# Side-chain chemistry at the interface with gem-associated protein 6

A binder at this site must satisfy the backbone hydrogen bonds of an exposed strand edge while covering hydrophobic side chains that lie among charged ones. The target is gem-associated protein 6 isoform X2 from Neognathae, and the binder is an 82-residue minibinder. None of the designs has been made or assayed; all structures and binding effects are computed.

Target sequence: MNDWQRKSPLDWETYVNKMVKVAAIEKHEYEGWVLTVDPVSASIVLATFLENEKVSISVVLGHAVQEVEILKEGDDEMKQRLSCIFAPEESKAYSPEELEKRKNNLKTWLETNHIPVTEQEREL

Starting binder: SSEEELRRAEAYLLENGLAPENPEDEEDGTAYFPALSSDPASRLREIIGFALIIPAIAERRGRRPIVVDVTLEPDGATFRAN

Structure prediction before any mutation:
């Protein structure tokens, strides 16, 4: 468990809505606006705004984080913009039948990746 | 452990009724998940949940990714572990 992962959820919350530079293992660096920090893994969700209203999202995994430097604060306009990234056109709620189908697909996917992932990647 | 993280991610996705549309599309740490919620907070939780599953699978393949890149689509999102 690294120093970043040892922080508390309250500490991680202080980074939300700020532009940061994340120094990761293997000399990787990531820059973006912090949307949230996952309280289970300490993974950092970053947004980078591209041309034409496009948004790039990167999730830097908590185990890989070495340092996080705050570059600037978000103003109210930026906080509003960040809150709207995940607001697509409204999708309708799934029926119980559709939810059951999706749950079965997820189970199949997890089972497939447990078995064929090992064989396909020659991890064994 | 990665096994505990997989169970936690699975529970999160199932409790929220989230699932990948095409479970066979994940070949190189890439997976597509359709949009299930218009609420921004729920959508963000979905992204985090999916982002946790992909690295755990990559670890079983002998990889230890540093980042998951997310490409937002009009009807979902694509995830790639690097």
């Amino acid at each position: 468990m690294n120093d970043w992962q040892r922080k508390s959820p309250l500490d991680w919350e202080t980074y939300v809505n700020k532009m940061v530079k994340v120094a990761a293992i293997e000399k990787h660096e990531y820059e973006g606006w912090v949307l949230t920090v996952d309280p289970v893994s300490a993974s950092i969700v970053l947004a980078t705004f591209l041309e034409n209203e496009k948004v790039s999202i990167s999730v830097v995994l908590g185990h890989a984080v070495q340092e996080v430097e705050i570059l600037k604060e978000g103003d109210d306009e930026m906080k509003q913009r960040l809150s709207c990234i995940f607001a697509p056109e409204e999708s309708k709620a799934y029926s119980p039948e559709e939810l059951e189908k999706r749950k079965n697909n997820l189970k199949t996917w997890l089972e497939t990746n447990h078995i064929p992932v090992t064989e396909q990647e020659r991890e064994l | 452990s990665s096994e505990e993280e997989l169970r936690r991610a699975e529970a999160y996705l199932l409790e929220n009724g989230l699932a990948p549309e095409n479970p066979e599309d994940e070949e190189d740490g890439t997976a597509y998940f359709p949009a299930l919620s218009s609420d921004p907070a729920s959508r963000l939780r979905e992204i985090i949940g999916f982002a946790l599953i992909i690295p755990a699978i990559a670890e079983r393949r002998g990889r230890r990714p540093i980042v998951v890149d997310v490409t937002l689509e009009p009807d979902g999102a694509t995830f790639r572990a690097n």

Initially, the binder's second strand pairs with target Ile57, Val59 and Leu61, while its helices and loops cover target Phe86, Leu106 and Trp109. Each round mutates the parent, the best design so far. Residues belong to the binder unless assigned to the target.

## 1. Positions 59, 62 and 67

When introduced together, lysine in place of Glu59, aspartate in place of Gly62 and histidine in place of Val67 are predicted to impair binding. On the pairing strand, His67 gains a hydrogen bond to target Ser58 but loses valine's contact with target Val60, and the binder shifts. Valine may suit the strand better, although the other mutations, both without steady contacts, could contribute.

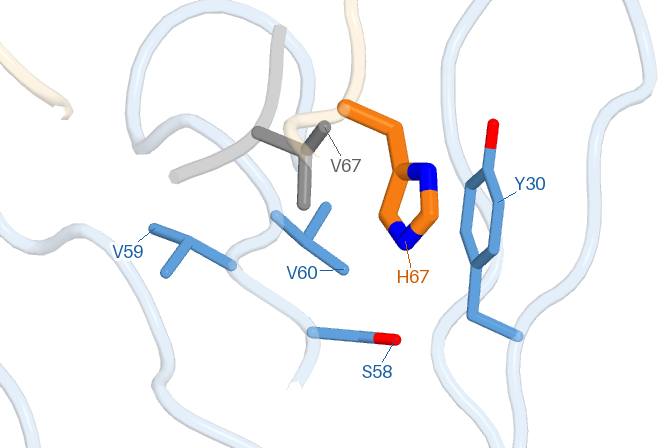
Histidine (orange, new) in place of Val67 (gray, old), with target Tyr30, Ser58, Val59 and Val60 (blue). Here and below, any dashes link polar atoms that lie close in one sampled model; only those that persist from model to model count as bonds in the text.

## 2. Positions 37, 38 and 72

Should leucine stand in place of Ser37, alanine in place of Ser38 and phenylalanine in place of Leu72, predicted recognition continues essentially unaltered. The loop serines only graze the target, and Phe72 rests on target Ile57 as leucine does, suggesting that either hydrophobe serves.

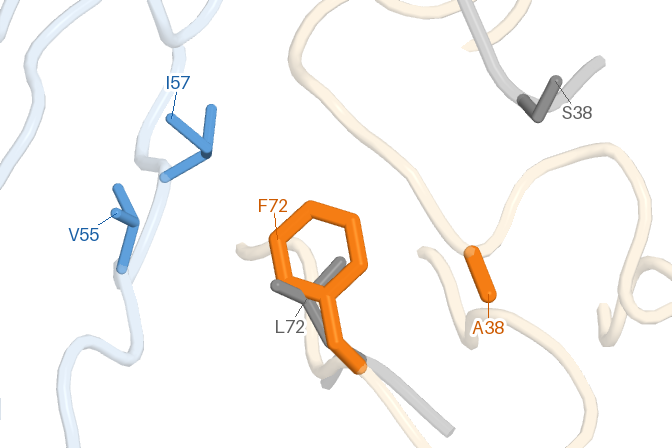
Alanine at 38 and phenylalanine at 72, with target Val55 and Ile57 and the old binder superimposed.

## 3. Positions 5, 35 and 66

If the binder carries alanine in place of Glu5, phenylalanine in place of Ala35 and arginine in place of Ile66, it is expected to bind better. Arg66 keeps isoleucine's backbone pairing with target Leu61, adding a salt bridge to target Glu26 and hydrogen bonds to target His28 and Tyr30. As the binder repositions, the backbone of loop residue Phe35 bonds to target Arg102; Ala5 makes no steady contact. The credit cannot be divided, and all three mutations enter the parent.

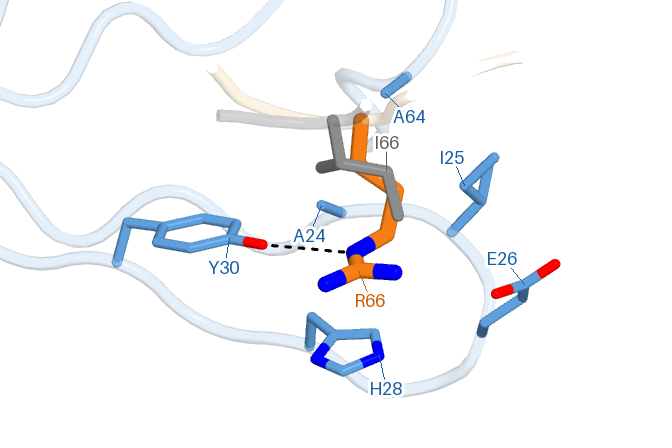
Arginine in place of Ile66, with target Ile25, Glu26, His28 and Tyr30.

## 4. Positions 7, 38 and 65

Alanine in place of Arg7, aspartate in place of Ser38 and arginine in place of Pro65 make little difference to predicted complex formation. Positions 7 and 38 remain peripheral, and position 65 bonds to target His63 through its backbone with either side chain. The Arg66 salt bridge disappears without evident cost.

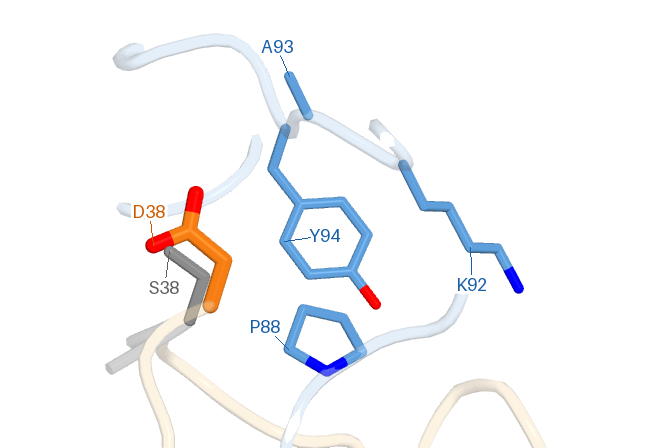
Aspartate in place of Ser38, with target Pro88, Lys92 and Ala93.

## 5. Positions 10 and 53

What valine in place of Glu10 and valine in place of Ile53 do to modelled binding is leave it much as it is. In the first helix, Val10 trades an unfavorable proximity to target Glu119 for contact with target Leu110, while Val53 settles against target Trp109. These plausible improvements yield no net gain.

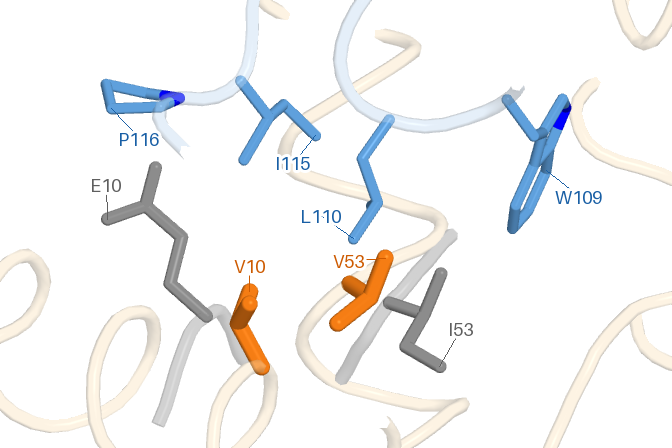
Valines at 10 and 53, with target Trp109 and Leu110 and the old binder superimposed.

## 6. Positions 10, 25 and 66

When introduced together, valine in place of Glu10, alanine in place of Asp25 and glycine in place of Arg66 have no clear effect on predicted binding. Val10 only brushes target Leu110, and Ala25 lacks steady contacts. Gly66 forfeits every side-chain interaction but still pairs with target Leu61. Arginine may therefore be dispensable, unless other changes compensate.

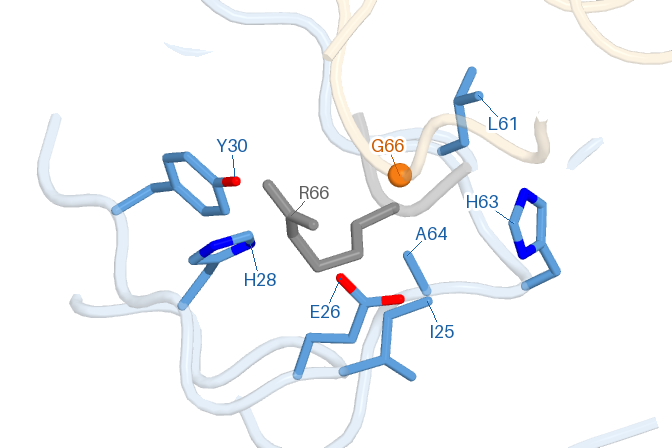
Glycine in place of Arg66, with target Glu26, His28, Tyr30 and Leu61.

## 7. Positions 21, 64 and 75

Should methionine stand in place of Glu21, lysine in place of Arg64 and valine in place of Asp75, recognition is expected to stay similar. Position 21 remains uninvolved, and Lys64 preserves contact with target His63. Val75 surrenders a hydrogen bond to target Tyr94 and a salt bridge to target Arg102, perhaps offset by new contacts along the first helix.

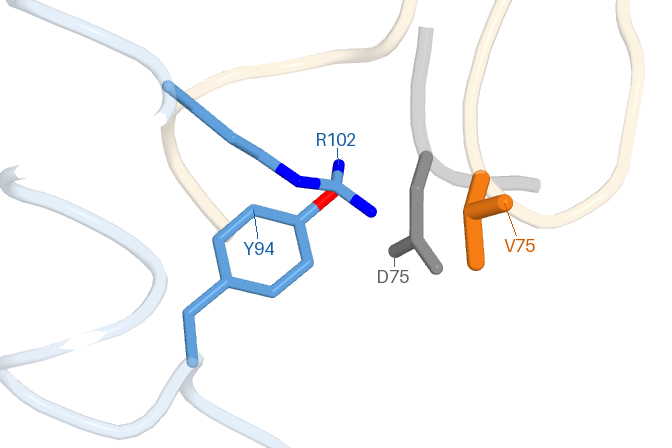
Valine in place of Asp75, with target Tyr94 and Arg102.

## 8. Positions 6, 36 and 57

If the binder carries asparagine in place of Leu6, phenylalanine in place of Leu36 and leucine in place of Ile57, it is predicted to bind about equally well. Phe36 extends its loop's coverage of target Arg102 and Leu106 to target Lys103, Leu57 reaches target Ile115, and position 6 stays unengaged. More contact need not mean higher predicted affinity.

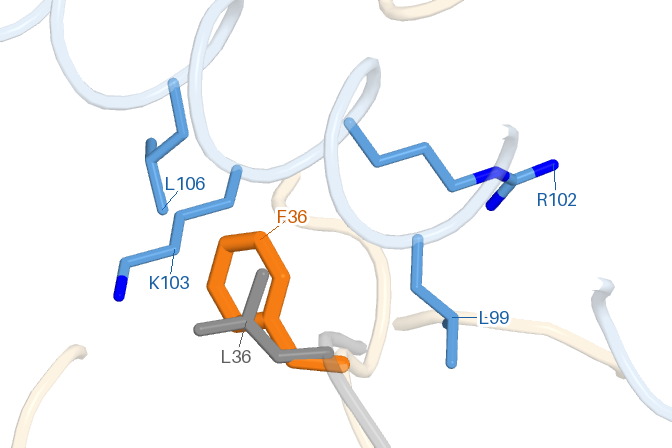
Phenylalanine in place of Leu36, with target Arg102, Lys103 and Leu106.

## 9. Positions 6 and 60

Tyrosine in place of Leu6 and glutamate in place of Arg60 make no appreciable difference to computed complex formation. Neither helical position holds the target steadily before or after, which probably explains why even a charge reversal is tolerated.

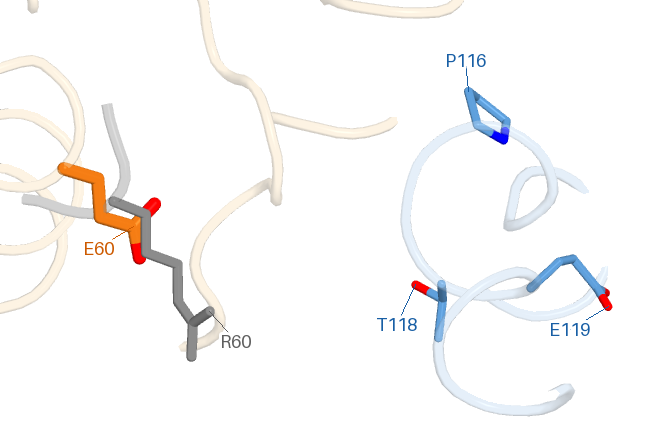
Glutamate in place of Arg60, with target Pro116, Thr118 and Glu119.

## 10. Positions 10, 16 and 49

What valine in place of Glu10, arginine in place of Asn16 and glutamate in place of Gly49 do to predicted binding is strengthen it. Val10 again exchanges repulsion from target Glu119 for contact with target Leu110. Arg16 merely grazes target Leu99, while Glu49, without steady contacts, may stabilize the second helix. The binder shifts, bringing Ser1 and Ala5 onto target Val40. Since Val10 brings no gain in rounds 5 and 6, its companions probably matter. All three are carried forward.

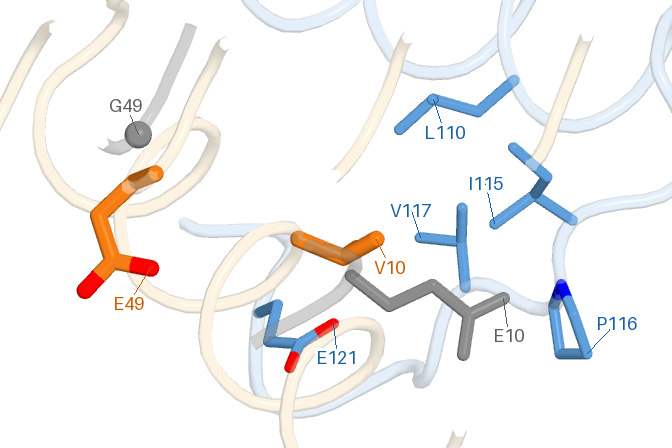
Valine at 10 and glutamate at 49, with target Leu110, Ile115 and Glu121 and the old binder superimposed.

## 11. Positions 5 and 66

When reintroduced, glutamate in place of Ala5 and isoleucine in place of Arg66 are predicted to impair binding. Glu5 still touches target Val40 and Ser41, but Ser1 and Glu4 lose their hold on that valine. Ile66 keeps the backbone pairing while giving up arginine's polar bonds. Because glycine is tolerated at 66, glutamate beside the hydrophobic valine is a plausible cause, though neither reversal is isolated.

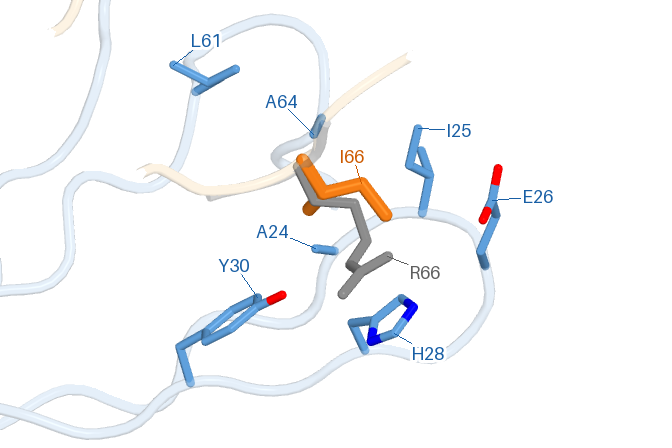
Isoleucine in place of Arg66, with target Glu26, His28, Tyr30 and Leu61.

## 12. Positions 19, 51 and 53

Should valine stand in place of Ala19, leucine in place of Ala51 and asparagine in place of Ile53, predicted recognition deteriorates sharply. Val19 loses its loop's backbone hydrogen bond to target Arg102, Leu51 still meets target Val59, and Asn53 leaves target Trp109. The binder's amino terminus also releases target Val40. Asparagine probably suits the indole surface poorly, since valine is tolerated at 53, but added bulk at 19 or 51 may share responsibility.

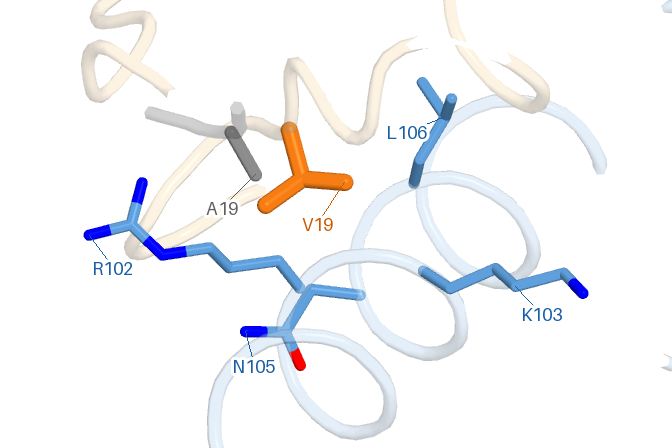
Valine in place of Ala19, with target Arg102, Lys103 and Leu106.

## 13. Positions 64, 66 and 72

If the binder carries asparagine in place of Arg64, histidine in place of Arg66 and methionine in place of Leu72, it is expected to bind about as well. Asn64 leaves target His63. His66 lacks the salt bridge but keeps hydrogen bonds to target Tyr30 and Leu61, and Met72 covers target Ile57 and Phe86 as leucine does. Preserving the strand's main contacts appears sufficient.

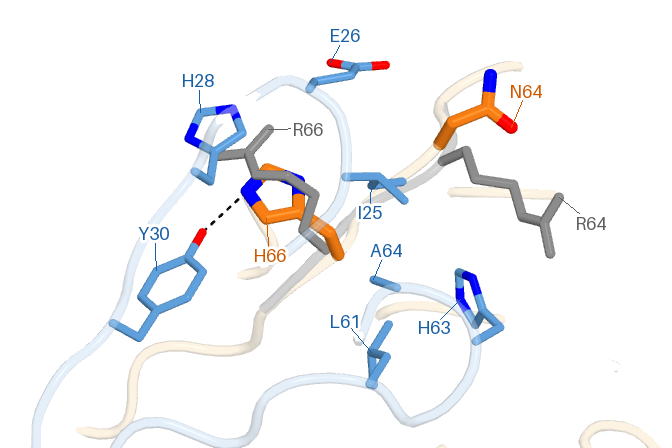
Asparagine at 64 and histidine at 66, with target Glu26, Tyr30, Leu61 and His63.

## 14. Positions 26 and 79

Alanine in place of Glu26 and valine in place of Phe79 bring a gain in predicted complex formation. Neither the loop position nor the third-strand position contacts the target steadily, so the effect is presumably indirect. Elsewhere, Leu13 and Leu14 gain contacts with target Leu106 and Leu110, respectively, and the Glu15 backbone bonds to target Lys103. Both mutations join the parent.

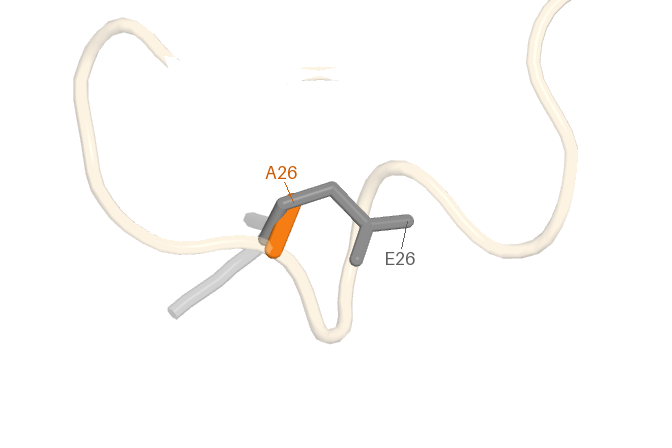
Alanine in place of Glu26, with no target residue near enough to draw.

## 15. Positions 6, 55 and 66

What arginine in place of Leu6, glycine in place of Pro55 and alanine in place of Arg66 do to modelled binding is leave it largely unchanged. Arg6 exchanges contact with target Ile115 for a hydrogen bond to the backbone of target Pro116, and Gly55 withdraws from target Leu61. Ala66 loses its side-chain hydrogen bonds but keeps the pairing, again suggesting that the backbone matters most here.

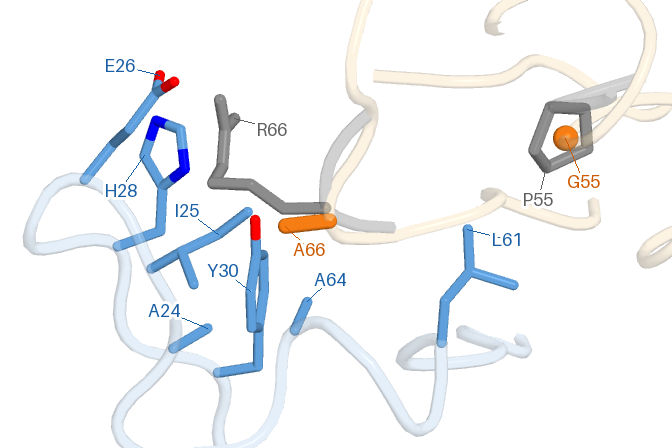
Glycine at 55 and alanine at 66, with target His28, Tyr30 and Leu61.

## 16. Positions 43 and 50

When introduced into the second helix, leucine in place of Arg43 and asparagine in place of Phe50 are predicted to impair binding. Leu43 still meets target Phe86 and reaches target Pro88, but cannot reproduce arginine's hydrogen bond to the backbone of target Glu90. Asn50 loses contact with target Trp109. Either loss could explain the result.

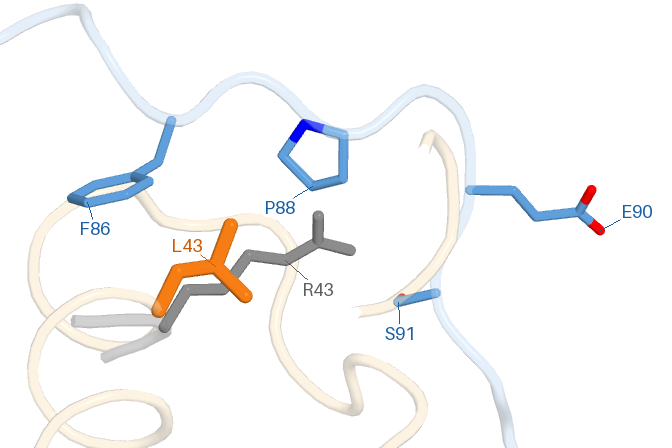
Leucine in place of Arg43, with target Phe86, Pro88 and Glu90.

## What the target asks of a binder

The best design, from round 14, combines the mutations of rounds 3, 10 and 14. It is predicted to bind far better than the starting binder, through a confidently modelled interface.

Final binder: SSEEALRRAVAYLLERGLAPENPEDAEDGTAYFPFLSSDPASRLREIIEFALIIPAIAERRGRRPRVVDVTLEPDGATVRAN

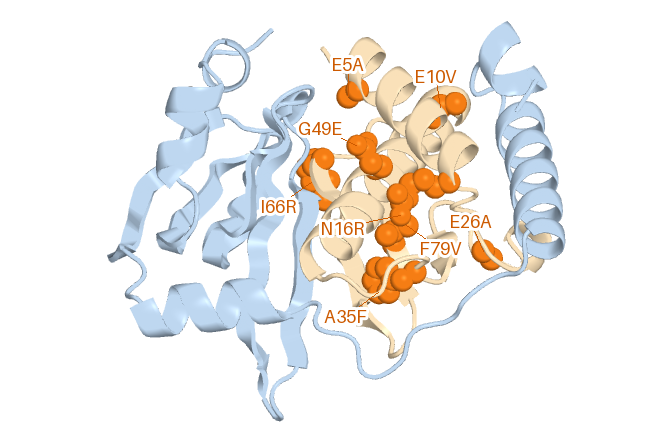
The final complex, with the target pale blue, the binder pale orange and mutated side chains as orange spheres.

The predictions favor a strand whose positions 66, 68 and 70 pair with target Leu61, Val59 and Ile57. Position 66 accepts varied side chains, while valine at 67 and a sizeable hydrophobe at 72 suit the flanking surface.

They also favor hydrophobic cover: Phe50, Ile53, Ile54 and Ile57 on target Trp109, Leu44 and Ile47 on target Phe86, and Leu13 and Leu14 on target Leu106. Alanine appears suitable at 5, beside target Val40, and at 19, beside target Arg102, while Arg43 supplies both packing and a hydrogen bond.

The clearest warning is against asparagine facing target Trp109, which occurs in two designs with weaker predicted binding. Histidine at 67, glutamate at 5, leucine at 43 and extra bulk at 19 or 51 also warrant caution. Because every round combines mutations, these preferences remain inferences.